User: The target is a pentatricopeptide repeat-containing protein from Andropogoneae, possibly a single domain of it: MRDPLAALLRSGGHPHSAHGVAIKLGCIASTFLCNNLLHAHLSRSVPADARRLFDEMSRRNLVSWSVVISGSARHGVLAEAFALFSHMLHGAGQGSWDRPDSFMLGALVAGCSRARHVDAGVQVHACVAKFGVDEDESVAAALVDMYAKCGWVDSSWRAFTLAPQRSVLSWTSMIACLVNQGVQYA

The starting design is a 68-residue minibinder: MSKLEEVRKAIKEELKENGLEGLDLSKIDKKMEKVFEDPDLTDEEKDELINEIMEDFRKLFEEARKKQ

How does it sit on the target?

Advisor: Binder helix 3 lies along a largely hydrophobic surface that includes target residues W157, F160, W171, I175, L178 and V179. Helix 1 adds contacts from target R166 to V179, while binder loop residue L20 meets V179 and F36 in helix 2 meets W171. Throughout, residues numbered above 68 are the target's and the rest are the binder's. All structures and binding effects here are computed predictions, not experimental measurements.

User: E6, in helix 1, only grazes V168. Briefly: E to M at position 6 and binding?

Advisor: It is predicted to impair it. This candidate has no reliable pose, so contacts cannot explain why. The starting design remains the incumbent, the best so far, on which each new candidate is built.

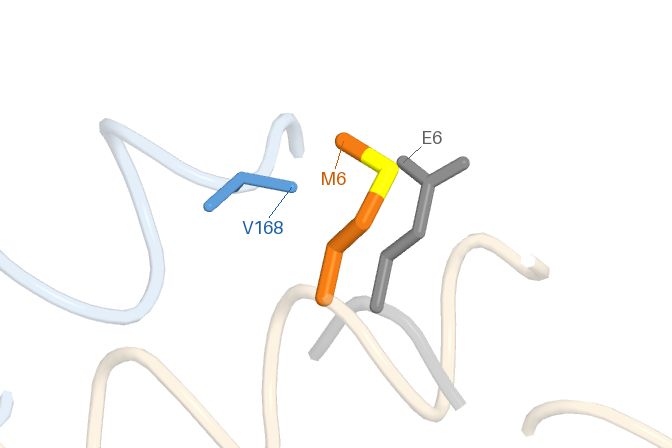
E to M at position 6 near V168, with the old side chain gray, the new one orange and the target blue. These views use one predicted model apiece and draw its polar contacts as dashes; only those that persist from model to model count as bonds in the text.

User: F61, in helix 3, rests against I175, L178 and V179. Is binding enhanced by F to V at position 61?

Advisor: No, predicted binding is diminished. V61 reaches only V179. Helix 1 gains contacts with V168 and T172, but these apparently cannot replace the ring's broad hydrophobic coverage.

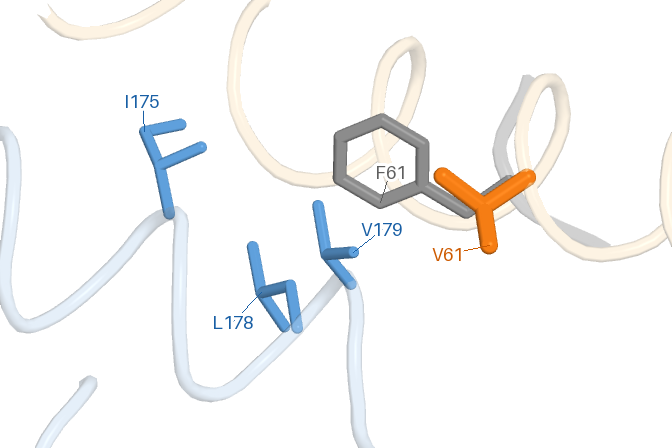
F to V at position 61, with target I175, L178 and V179.

User: E55, in helix 3, touches W157. Should E to M at position 55 go into the affinity-maturation round?

Advisor: Yes; it seems to boost predicted binding, and this candidate becomes the incumbent. M55 still touches W157, and V7 gains V168. Methionine probably suits the aromatic surface better than a charged carboxylate does.

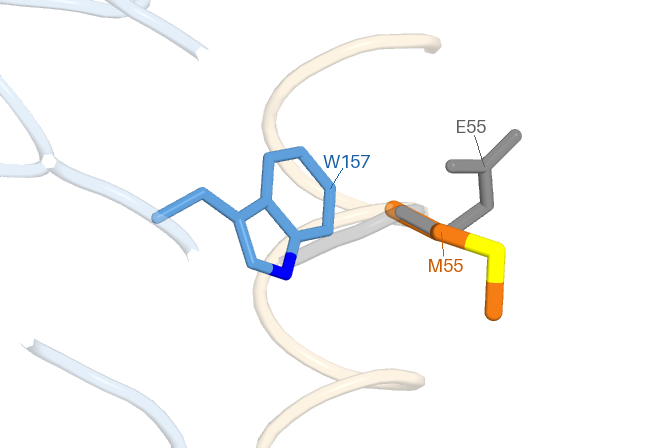
E to M at position 55, beside target W157.

User: In the incumbent, R58 in helix 3 lies against W157 and hydrogen-bonds to Q181. Briefly: R to Y at position 58 and binding?

Advisor: It impairs it severely in the model. Y58 finds no lasting contact, and both N51 and M55 lose W157, although M54 gains L178. A rigid ring may be unable to follow arginine's path along W157.

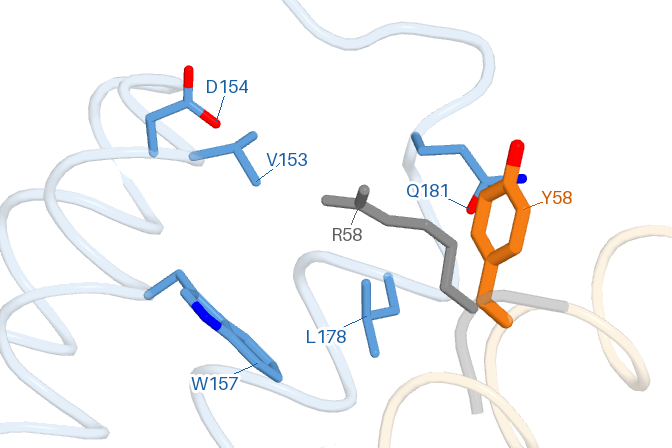
R to Y at position 58, with target W157, L178 and Q181.

User: N51, in helix 3, hydrogen-bonds to W157. Is binding enhanced by N to Y at position 51?

Advisor: No, it is predicted to diminish. Y51 leans on W157 without the hydrogen bond. M54 gains L178, but M55 and R58 lose W157, suggesting that the ring both removes a useful polar contact and disturbs its neighbors.

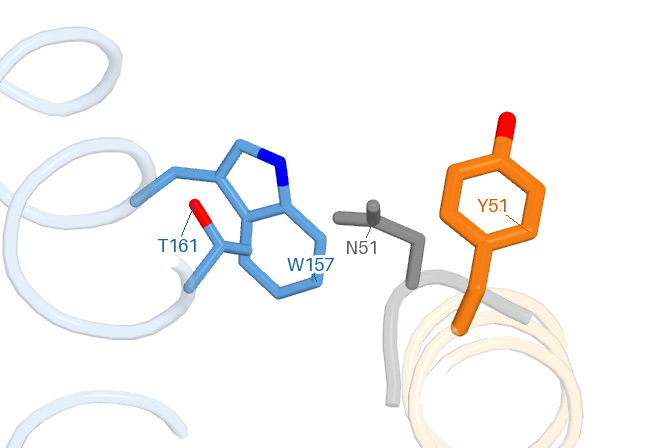
N to Y at position 51, near target W157 and T161.

User: D47, in helix 3, forms a salt bridge with R166. Should D to N at position 47 go into the maturation round?

Advisor: Yes; it is expected to boost binding, and joins M55 in the incumbent. N47 hydrogen-bonds to R166 instead. The contacts don't explain the gain, though a neutral amide may cost less to withdraw from water.

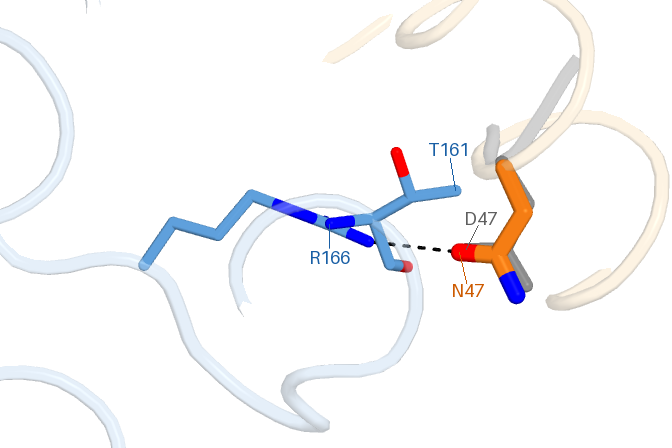
D to N at position 47, with target T161 and R166.

User: R58 now touches just W157. Briefly: R to T at position 58 and binding?

Advisor: It greatly impairs predicted binding. T58 merely brushes W157 and L178; elsewhere, M54 gains L178 and K3 loses a contact with S167. As with tyrosine, losing arginine's long, flexible reach to W157 is a plausible cause.

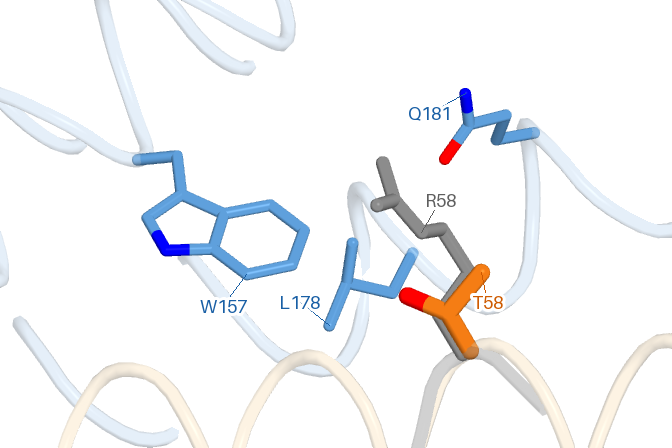
R to T at position 58, near target W157, L178 and Q181.

User: F61 still covers I175, L178 and V179. Is binding enhanced by F to Y at position 61?

Advisor: No, modelled binding is sharply diminished. No trustworthy pose emerges, so it is only a guess that the added hydroxyl suits this hydrophobic patch poorly.

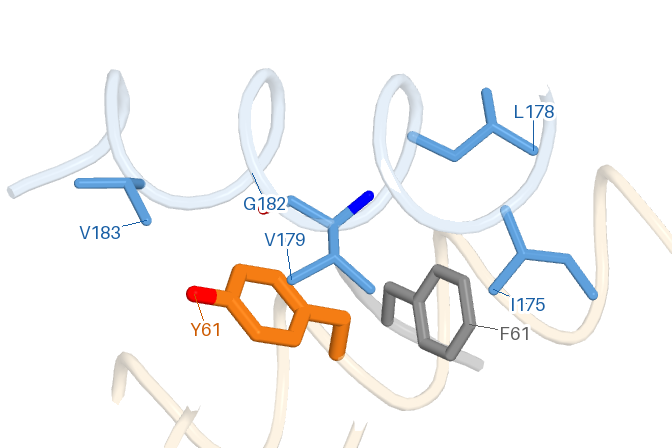
F to Y at position 61, with target I175, L178 and V179.

User: E14, in helix 1, sits against A176. Should E to M at position 14 go into the maturation round?

Advisor: No; it seems to undermine predicted binding badly. M14 keeps A176 and adds I175, while M54 gains L178. These added contacts leave the setback unexplained.

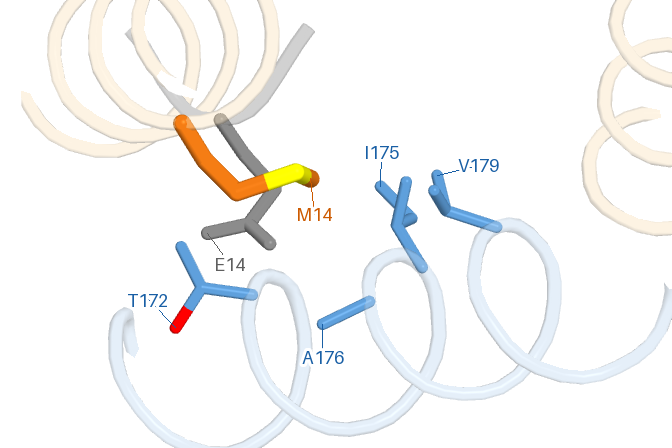
E to M at position 14, near target I175 and A176.

User: Take the same glutamate beside A176. Briefly: E to D at position 14 and binding?

Advisor: It is computed to impair it heavily. D14 only skims T172 and A176. K3 loses R166 and S167, and L20 loses V179, despite new contacts for E6, A10 and M54. Since methionine offers length and aspartate offers charge, this position may need both together.

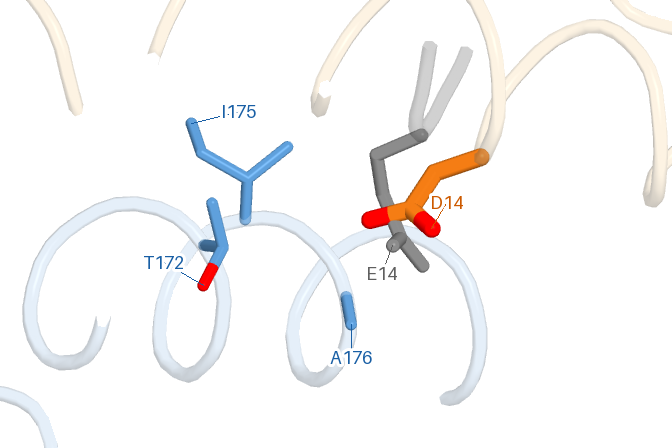
E to D at position 14, with target T172, I175 and A176.

User: M54, in helix 3, nestles among W157, F160, W171 and M174. Is binding enhanced by M to W at position 54?

Advisor: No, predicted binding is greatly diminished. W54 keeps W157 and M174 but trades F160 and W171 for V153 and L178. I50 switches from W171 to W157, which M55 and R58 both lose. The bulky indole probably crowds the site.

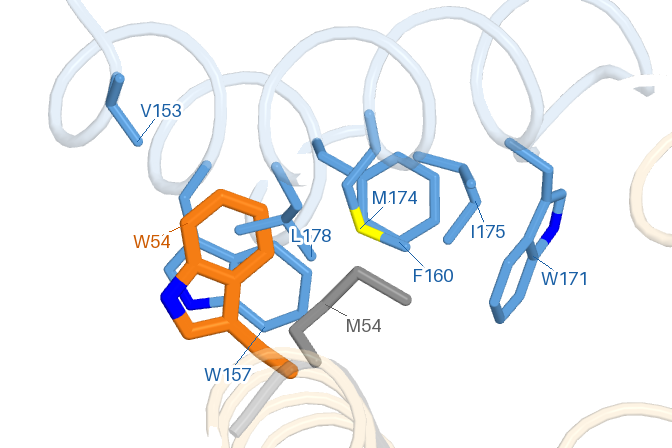
M to W at position 54, among target W157, F160, W171 and M174.

User: Starting again from M54 in that aromatic-rich site, should M to L at position 54 go into the maturation round?

Advisor: Yes; it appears to boost modelled binding, so the incumbent now carries N47, L54 and M55. L54 touches W157, F160, M174 and L178, giving up W171. K3 loses S167 and N47 loses its hydrogen bond to R166, but the fit of compact, helix-friendly leucine likely outweighs that.

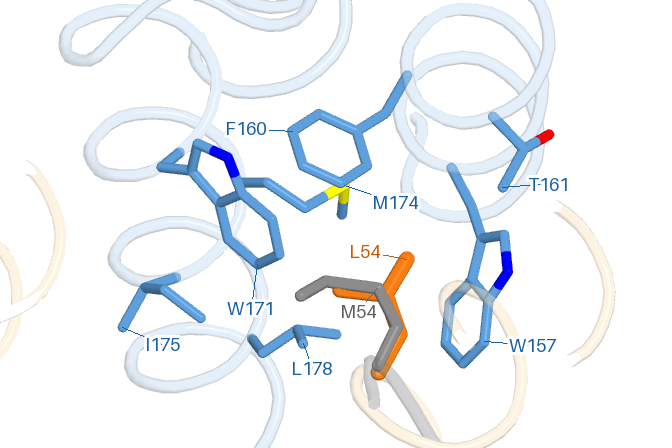
M to L at position 54, among target W157, F160, M174 and L178.

User: In this incumbent, F61 retains I175, L178 and V179. Briefly: F to W at position 61 and binding?

Advisor: It is predicted to impair it severely. W61 touches V179 and G182 and hydrogen-bonds to the V179 backbone, but leaves I175 and L178. K3 and E6 gain contacts, while L20 loses V179. The larger ring seemingly cannot settle where phenylalanine does.

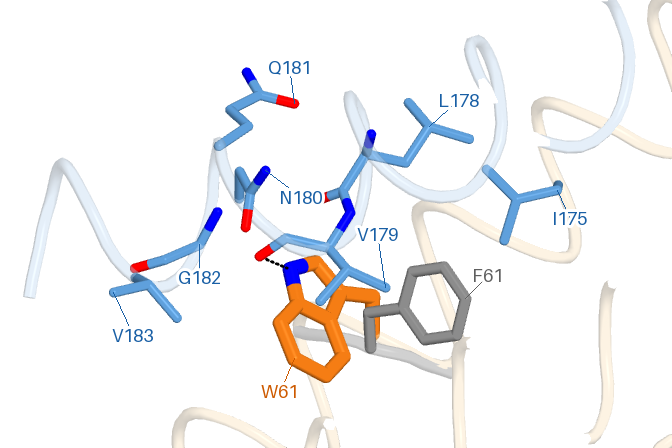
F to W at position 61, with target I175, L178, V179 and G182.

User: K3, in helix 1, hydrogen-bonds to the backbone of R166. Is binding enhanced by K to E at position 3?

Advisor: No, predicted binding is essentially unaltered, and the incumbent keeps K3. E3 hardly reaches R166, which suggests that this peripheral hydrogen bond contributes little.

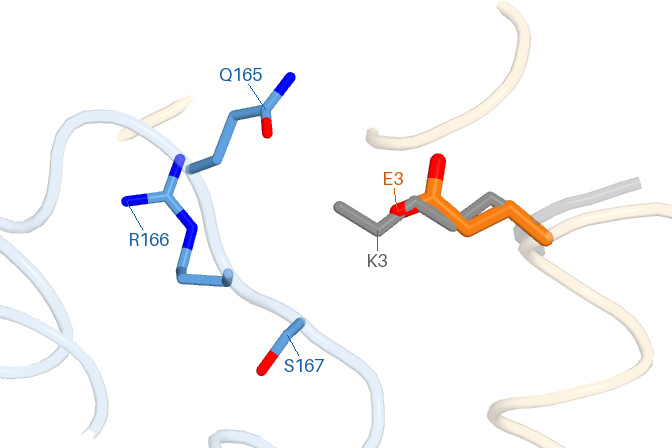
K to E at position 3, beside target Q165, R166 and S167.

User: Given F61's contacts with I175, L178 and V179, should F to M at position 61 go into the maturation round?

Advisor: No; it is expected to undermine binding. M61 holds only V179, and L20 loses that residue, although E6, A10 and E14 gain contacts. Hydrophobicity alone seems insufficient without a shape that also covers I175 and L178.

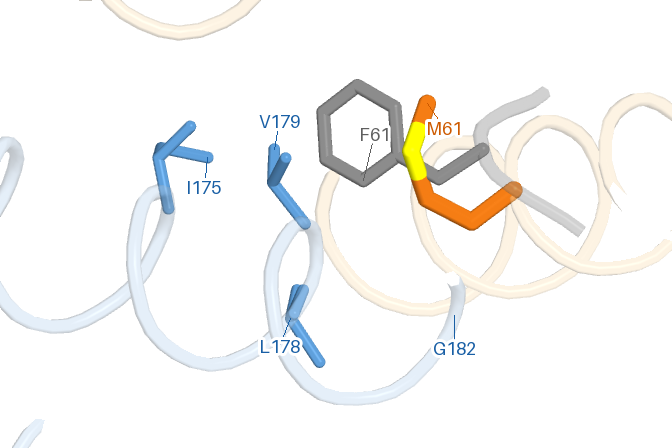
F to M at position 61, near target I175, L178 and V179.

User: F61 spans that same trio, and L54 is now in place. Briefly: F to Y at position 61 and binding, in this background?

Advisor: It strongly impairs computed binding. Y61 touches V179, G182 and V183 and hydrogen-bonds to the backbones of the latter two, while K3 regains S167. Satisfying the hydroxyl may draw the ring away from I175 and L178.

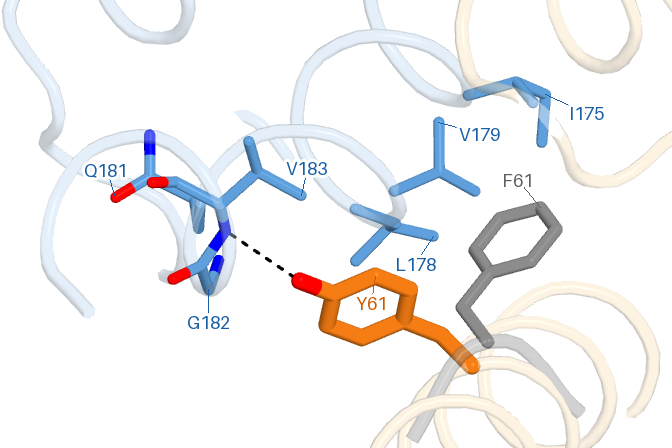
F to Y at position 61, with target V179, G182 and V183.

User: N51 still makes its hydrogen bond to W157. Is binding enhanced by N to F at position 51?

Advisor: No, it is diminished in the model. F51 rests on W157, and other contacts are unchanged. Both aromatic substitutions remove the hydrogen bond, making that the likely shared cost.

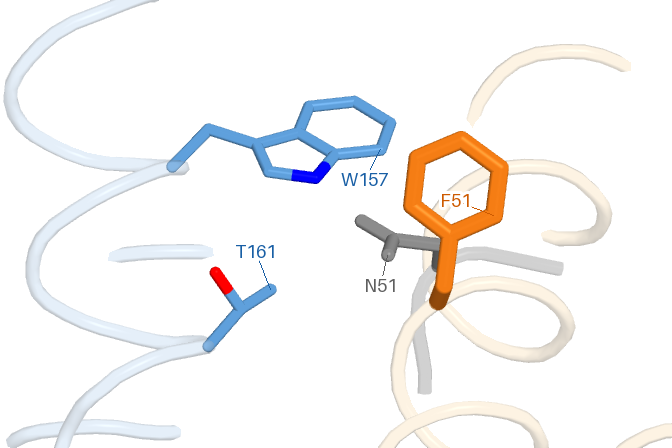
N to F at position 51, beside target W157 and T161.

User: L20, in the loop after helix 1, contacts V179. Should L to P at position 20 go into the maturation round?

Advisor: No; it seems to undermine predicted binding drastically. P20 has no stable target contact, and the binder shifts. L25 meets I175 and V179, and D29 hydrogen-bonds to W171, while K3 and V7 lose their partners. Proline's constrained backbone may reshape the loop and displace helix 1.

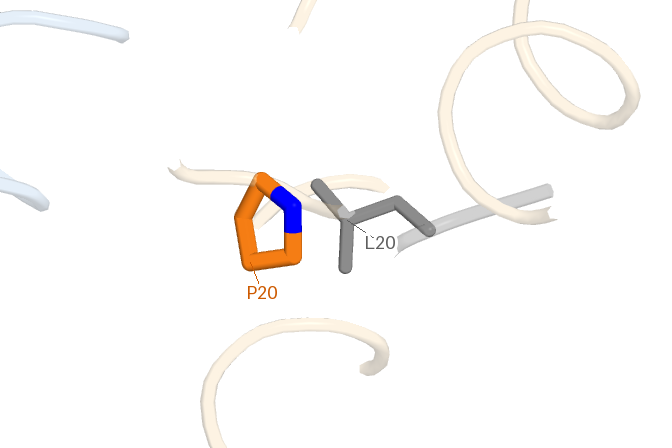
L to P at position 20, with the old binder laid onto the new pose.

User: Which design is best overall?

Advisor: It combines D to N at position 47, M to L at position 54 and E to M at position 55. It is predicted to bind far better than the start, with a confidently modelled interface.

Its sequence is: MSKLEEVRKAIKEELKENGLEGLDLSKIDKKMEKVFEDPDLTDEEKNELINEILMDFRKLFEEARKKQ

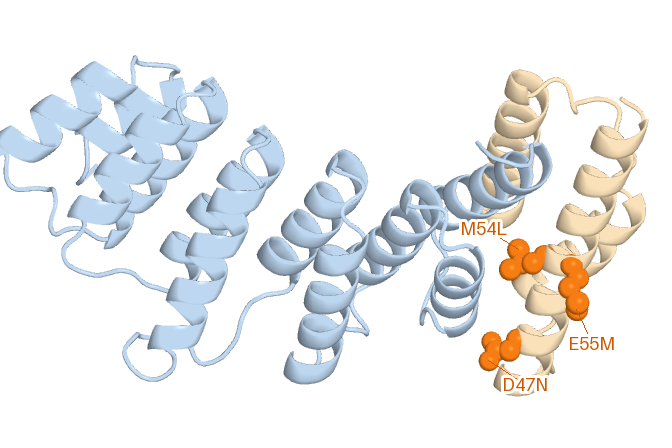
The final complex, with the target pale blue, the binder pale orange and side chains that differ from the start as orange spheres.

User: What does this target want from a binder?

Advisor: The predictions favor a closely fitted hydrophobic face on helix 3. That means leucine at 54 among W157, F160, M174 and L178, and phenylalanine at 61 across I175, L178 and V179. Around target W157, they favor a hydrogen-bonding asparagine at 51, nonpolar methionine at 55 and long, flexible arginine at 58. Neutral asparagine is preferred to aspartate at 47, while glutamate at 14 and leucine at 20 are worth keeping. Position 3 tolerates charge reversal. V7, I11, N18, F36, I50, I53 and F57 also line the interface, but their preferences are untested.

The predictions argue against aromatic rings at 51, tryptophan at 54, tyrosine or threonine at 58, and proline at 20. They also discourage giving up I175 and L178 at position 61, even in exchange for new hydrogen bonds.